Engineer: The target is the ribonuclease P protein component from Anaerolineae.

Target sequence: MNRKFHLTQSRDFARVKSNHQTIHHSLVVMVYARNELDYSRAAIVASKKIGNAVIRNRARRRIRGCLSGLWVNIKPGWDFIFYARQRVVDAQFSEIQNAILHLLEEAGAL

Starting nanobody, numbered sequentially along the chain: QVQLVESGGGLVQAGGSLRLSCAASGSNISRYLAGWYRQAPGKQRELVAAITTSGGIFYADSVKGRFTLSRDNAKNTVYLQMNSLKPEDTAVYYCNVYDSKDYWGQGTQVTVSS

In silico complex, binder last:
């Protein structure tokens, strides 16, 4: 996934989180907001609650892989923050991909 | 509540084609994220192709260029045209719609022989 699509700035995280647009899934939670760009951006967060650094890095990589596969179909103009939940650690790739697909559809971003 | 009926599965030689149909009733299929999943023995169910309510279409990498998803709103039906079939495409194919939860058809078997 191209680096321009990464959400990295603290002010953007704060803006997205302050909107309180959130969709929950047992594997992943998505917090999202519109941006003023002609493209969308995403960040992936794995807190210490889900495991050690190795587990967290793996969770982030798997979520990123699923998101990259769906990226071409995502409408422009959205900022997303995906929070890994503990169940994602043991989930299959297809289950994670389904979760992200459903979250994006519910948000109207596809 | 939506009801889904698949058809078009069967036995075909590698390189052949099949067309799967999923007829919906009880609601308008254009209101849903709709598509096809497949499950081979001993494997997890995987997304094959999906069409969004806005008309965007996603394909799994393994089927891009070979499979075509379409939706006919007048017939309330979603189609999966499968060309250049490979033995690896052998699976039970399930029609799916999503509206806050998943709704599944009964599945139709596709078997691709070498």

Analyst: All structures and binding effects here are computed by a model, not measured.

Engineer: What is the predicted binding consequence of Y98F, in the binder's CDR3?

Analyst: Decline. The mutation removes tyrosine's hydroxyl and keeps the ring. Neither design settles into a reliable pose, so contacts cannot explain the loss. The starting design remains the reference.

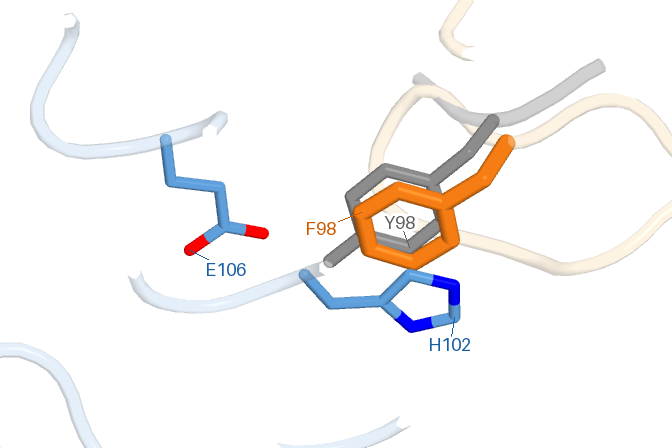
Y98F near target H102 and E106, with the old side chain gray, the new one orange and target residues blue. Here and below, any dashes link polar atoms that lie close in one sampled model; the text follows the consensus of the predictions, so the two can differ.

Engineer: Would L33I, in CDR1, hurt the binder's grip?

Analyst: Yes, it is predicted to weaken binding. Isoleucine is just as hydrophobic but branches nearer the backbone. With the pose still uncertain, the cause is unclear.

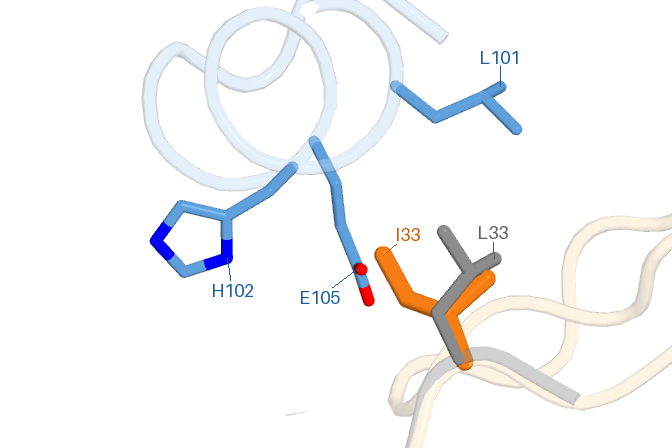
L33I near target L101, H102 and E105, with the old binder laid onto the new pose.

Engineer: Is L33R expected to keep, gain or lose binding?

Analyst: Likely to lose it. A long, charged side chain replaces a hydrophobic one, again without a dependable pose to interpret. L33 stays.

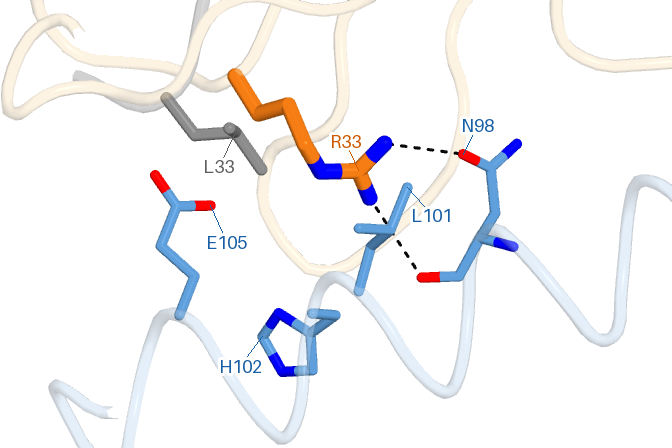
L33R near target N98, L101, H102 and E105.

Engineer: What is the forecast for F58I/S100R, in CDR2 and CDR3?

Analyst: Improvement. A credible pose emerges, with binder I58 against the target's helical L70 and N73, while binder R100 makes no lasting contact. Isoleucine suits a neighbor like leucine, but the mutations arrive together, so neither can claim the gain. This variant becomes the reference.

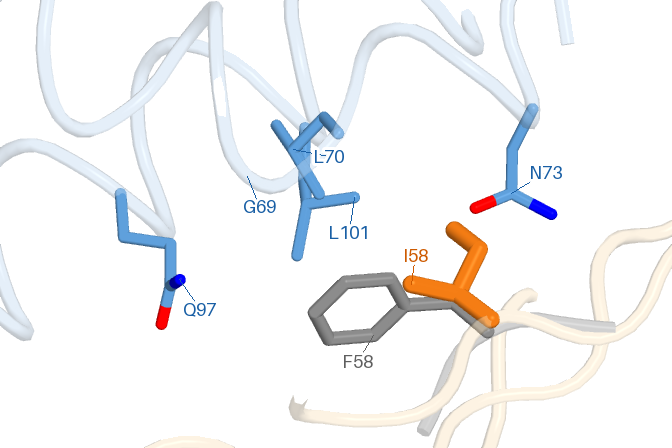
F58I near target G69, L70, N73, Q97 and L101.

Engineer: Would I58T/Y98V loosen the hold on the target?

Analyst: Yes, predicted binding falls sharply. In the reference, I58 rests on target L70 and N73, and Y98 lies against target H102 and hydrogen-bonds to target E106. Threonine offers less hydrophobic surface, and valine has neither ring nor hydroxyl. The pose becomes unreliable, and either change could be responsible.

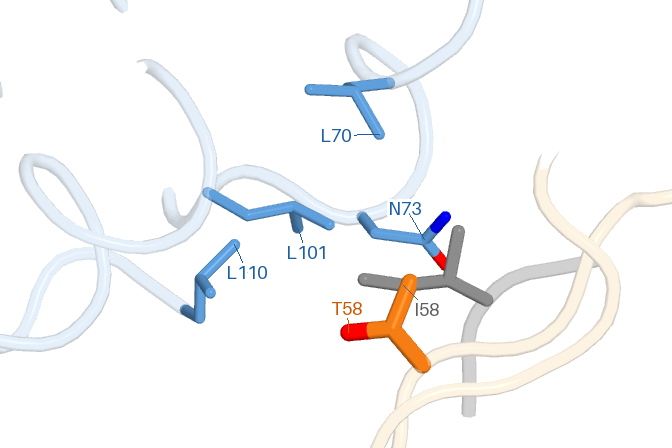
I58T near target L70, N73, L101 and L110.

Engineer: Should S54T/Y98W keep, gain or lose binding?

Analyst: It is likely to lose some. In CDR2, S54 hydrogen-bonds to the backbone of target L110, whereas T54 only grazes target K75 and L110. W98 still lies against target H102 and hydrogen-bonds to it, but the bond to target E106 goes. Binder Y37 also loses its packing on target N98. These losses plausibly outweigh the new bond, so the reference stands.

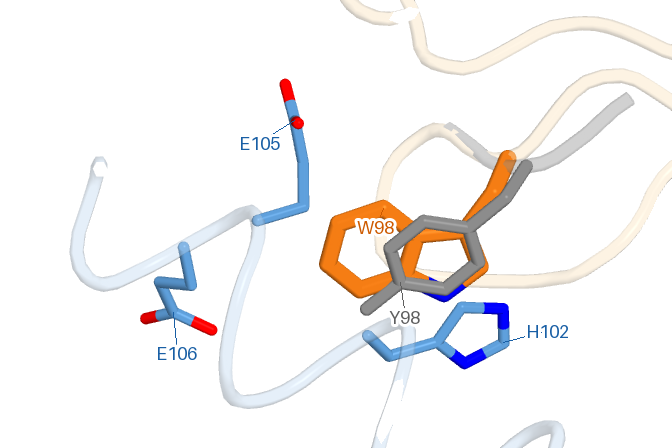
Y98W near target H102, E105 and E106.

Engineer: What does the model expect of I29L, in CDR1?

Analyst: Decline. Neither residue has a persistent target contact, so any effect is presumably indirect, perhaps through the loop's shape. I29 is retained.

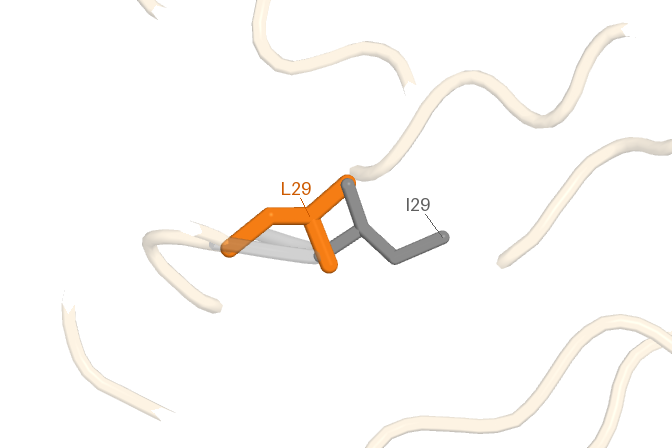
I29L, with no target residue close enough to be drawn.

Engineer: Would I58L/D102Y hurt binding?

Analyst: Yes, the model predicts a large loss and cannot place the binder reliably. D102, in CDR3, hydrogen-bonds to target N98 and H102, and tyrosine replaces its compact carboxylate with a bulky ring. Leucine also reshapes the side chain facing target L70 and N73, so the blame cannot be assigned. Both mutations are dropped.

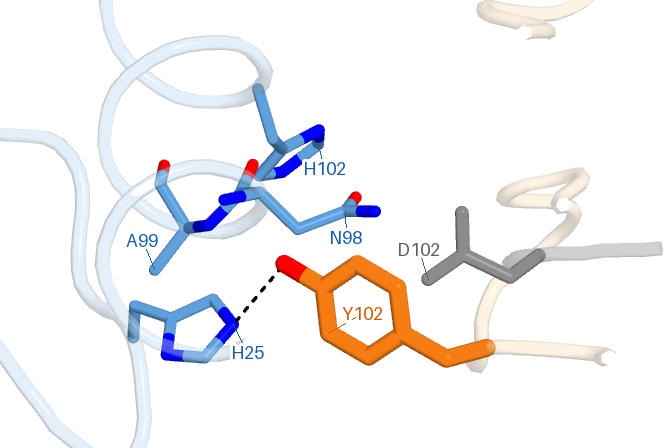
D102Y near target H25, N98, A99 and H102.

Engineer: Is T52P, in CDR2, likely to keep, gain or lose binding?

Analyst: Likely to gain a great deal. Threonine and proline both sit against L110, in a target loop, while binder S54 trades its hydrogen bond with the L110 backbone for one with target K75. Proline's nonpolar ring suits leucine, and its restricted backbone may hold CDR2 in a favorable shape, though that is inference. This is the new reference.

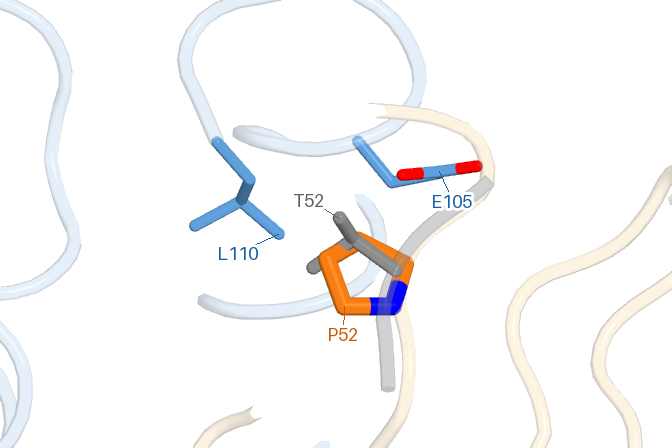
T52P near target E105 and L110.

Engineer: What verdict describes the predicted effect of G55Y/D102N?

Analyst: Decline, and a steep one. G55, in CDR2, just brushes target L110, and D102 hydrogen-bonds to target H102. The variant has no trustworthy pose. Tyrosine may crowd the loop, or the neutral amide may substitute poorly for aspartate. Neither is kept.

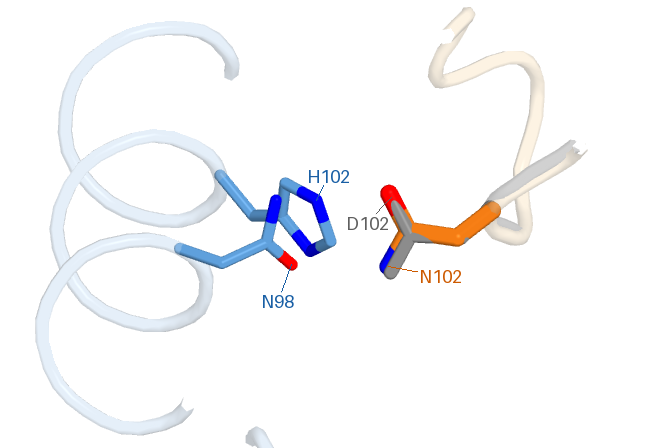
D102N near target N98 and H102, with the variant laid onto the earlier design's pose.

Engineer: Would L33W weaken the grip?

Analyst: Yes, severely, by the prediction. L33 nestles against L101 and E105 on a target helix, and with tryptophan there the pose is no longer reliable. The large ring probably cannot fit where leucine does, so leucine stays.

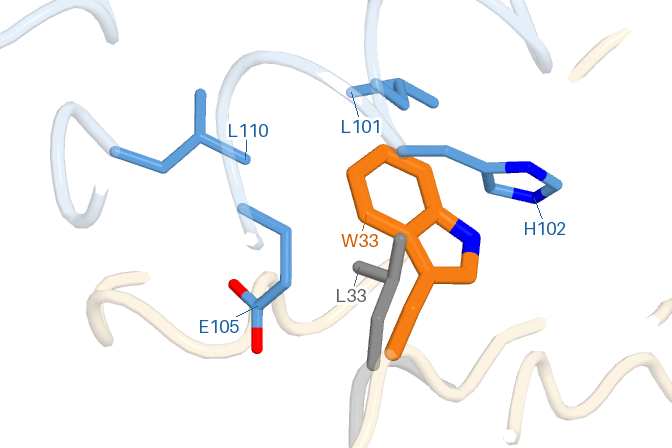
L33W near target L101, H102, E105 and L110, with the variant laid onto the earlier design's pose.

Engineer: Do you expect S54W/G55W to keep, gain or lose binding?

Analyst: It is likely to lose heavily. S54 hydrogen-bonds to target K75, and G55 skims target L110. Two tryptophans remove the serine hydroxyl and the glycine's flexibility while adding much bulk, and no convincing pose remains. This stretch of CDR2 seems to need small residues, and the reference keeps them.

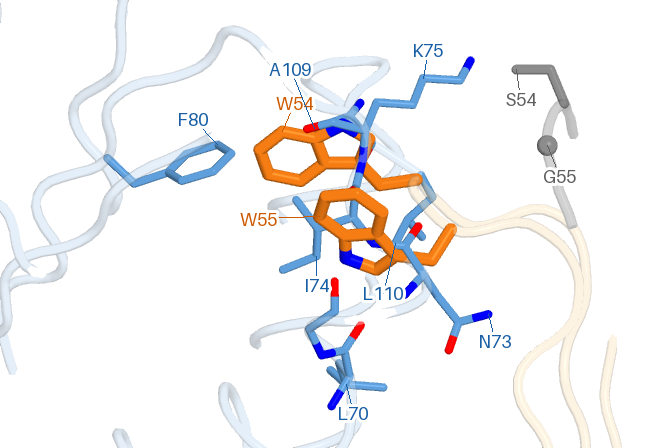
S54W/G55W near target residues including N73, K75 and L110, with the variant laid onto the earlier design's pose.

Engineer: And the forecast for L33W/G56F?

Analyst: Decline, a large one. The pose turns uncertain once L33, on target L101 and E105, and CDR2's G56, at the edge of target N73, become aromatic. L33W alone already does comparable damage, so this says little about G56F. The reference is unchanged.

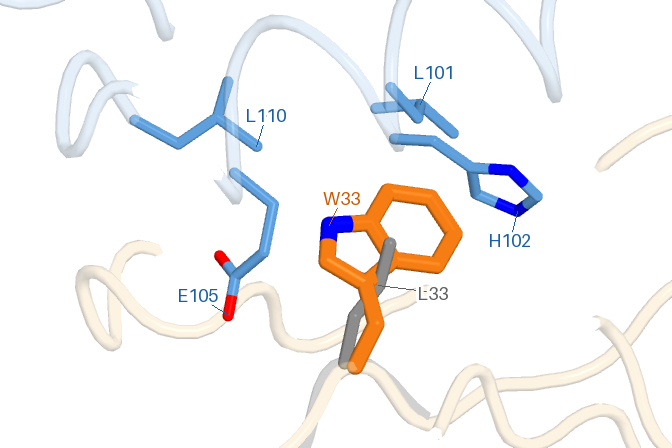
L33W near target L101, H102, E105 and L110, with the variant laid onto the earlier design's pose.

Engineer: Would R31K/T53S, in CDR1 and CDR2, hurt binding?

Analyst: No, it is predicted to improve it. K31 lightly touches target E105, where R31 has no stable contact. S53 gives up threonine's packing on E105 but keeps both backbone and side-chain hydrogen bonds to it. Binder L33 gains a backbone hydrogen bond to E105, binder D102 packs against target H102, and binder S54 switches from target K75 back to the L110 backbone. Losing a methyl may let the loops settle around the glutamate, though lysine could contribute too. Both mutations enter the reference.

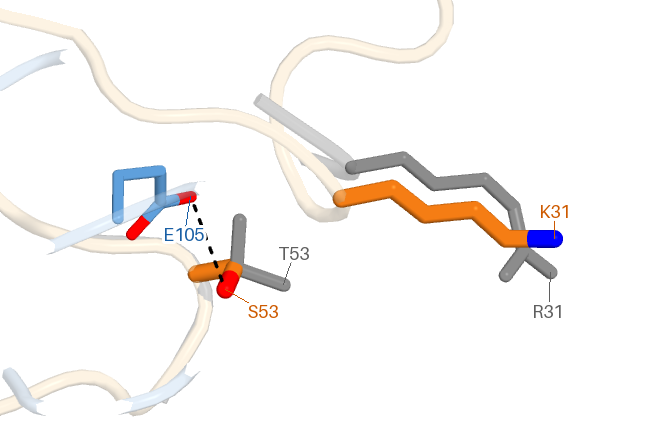
R31K/T53S near target E105.

Engineer: Is A34V, in CDR1, expected to keep, gain or lose binding?

Analyst: Likely to gain. Neither residue contacts the target steadily, so valine may act by repositioning its neighbors. Binder L33 now also leans on target H102, framework L47 meets target L101, and CDR3's N96 hydrogen-bonds to target H102. The gain comes despite binder S54 losing its bond to the target's L110 backbone and binder Y98 losing its contacts with target E106. V34 is carried forward.

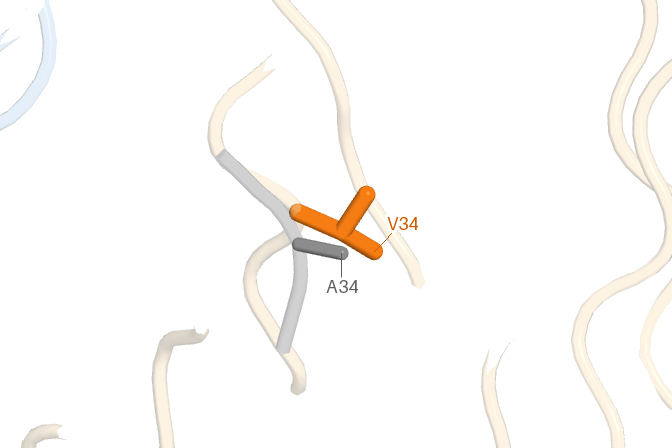
A34V, with no target residue close enough to be drawn.

Engineer: What is the predicted consequence of I58F?

Analyst: None, or nearly so. I58 lies against target N73. Restored phenylalanine reaches target L70 as well, and binder I57 adds a backbone hydrogen bond to N73, yet the extra contacts bring no clear benefit. Either hydrophobic residue seems to serve here, which cautions against crediting isoleucine alone for the earlier F58I/S100R gain. The reference keeps I58.

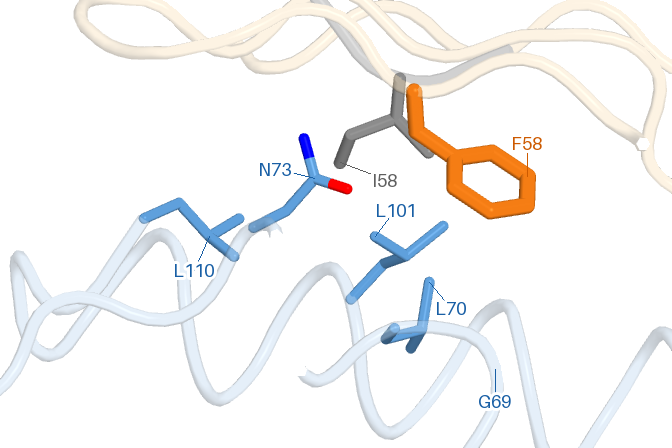
I58F near target G69, L70, N73, L101 and L110.

Engineer: Would Y32K/I58R hurt the binder's hold?

Analyst: Yes, predicted binding drops greatly, and the pose becomes doubtful. Y32, in CDR1, only grazes target E105, and I58 rests on target N73. Arginine may be ill suited to a position near target L70, or lysine may unsettle CDR1. The effects cannot be separated, and neither mutation is kept.

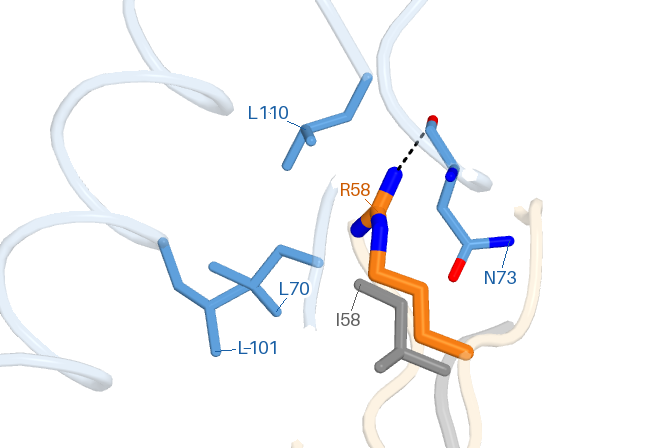
I58R near target L70, N73, L101 and L110.

Engineer: Should Y32R/L33I keep, gain or lose binding?

Analyst: It is likely to lose. Despite its opposite charge, R32 merely brushes target E105, as tyrosine does. I33 keeps the packing on target L101 and E105 and the backbone bond to E105, but no longer reaches target H102. Binder N96 shifts its hydrogen bond from target H102 to N98, binder Y98 leaves target H25, and binder D102 loses its bond to target N98. Together with the earlier L33I decline, this suggests leucine's shape matters, though R32 may share the blame. The reference holds.

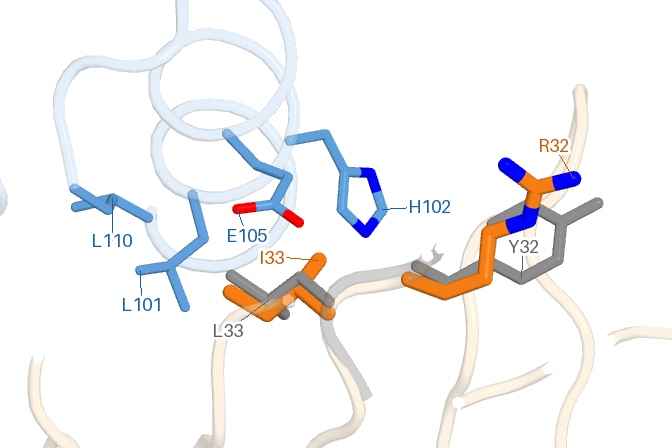
Y32R/L33I near target L101, H102, E105 and L110.

Engineer: Which design comes out best overall?

Analyst: The one carrying R31K/A34V/T52P/T53S/F58I/S100R. It is predicted to bind far better than the start, with a confidently modelled interface.

Its sequence is: QVQLVESGGGLVQAGGSLRLSCAASGSNISKYLVGWYRQAPGKQRELVAAIPSSGGIIYADSVKGRFTLSRDNAKNTVYLQMNSLKPEDTAVYYCNVYDRKDYWGQGTQVTVSS

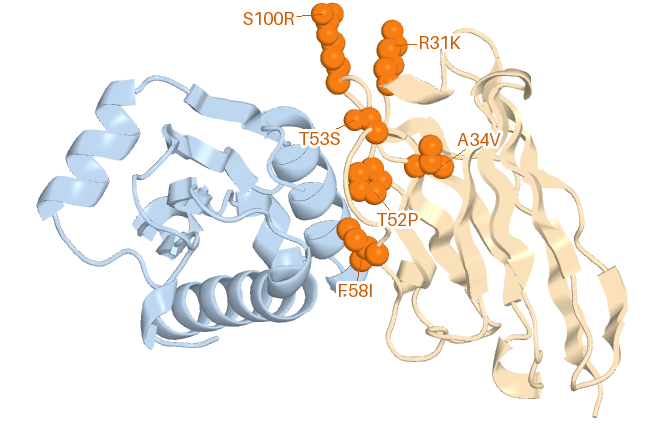
The whole final complex, with the target pale blue, the binder pale orange and side chains that differ from the start as orange spheres.

Engineer: So what does this target want from a binder?

Analyst: The predictions favor covering its helical face from S94 to E105 with closely fitting hydrophobic side chains and compact hydrogen-bonding ones. Leucine at binder position 33 lies across target L101, H102 and E105, and its backbone joins the small, polar S53 in hydrogen-bonding to E105. Next door, V34 helps without a steady contact of its own. In CDR2, the model prefers proline at 52 against target L110, and accepts isoleucine or phenylalanine at 58 against target N73.

In CDR3, it favors the aromatic Y98 on target H25 and H102, with N96 hydrogen-bonding to H102 and D102 to target N98. The framework contributes too: Y37 packs against target S94 and N98 and hydrogen-bonds to the latter, L47 covers target Q97 and L101, Q44 meets target Q92, and the R45 backbone bonds to target S94.

The predictions argue against isoleucine, arginine and especially tryptophan at binder position 33, and against I29L and Y98F. More tentatively, since these changes come in pairs, they discourage bulky rings at 54 and 55, polar or charged residues at 58, and replacing Y32 or D102.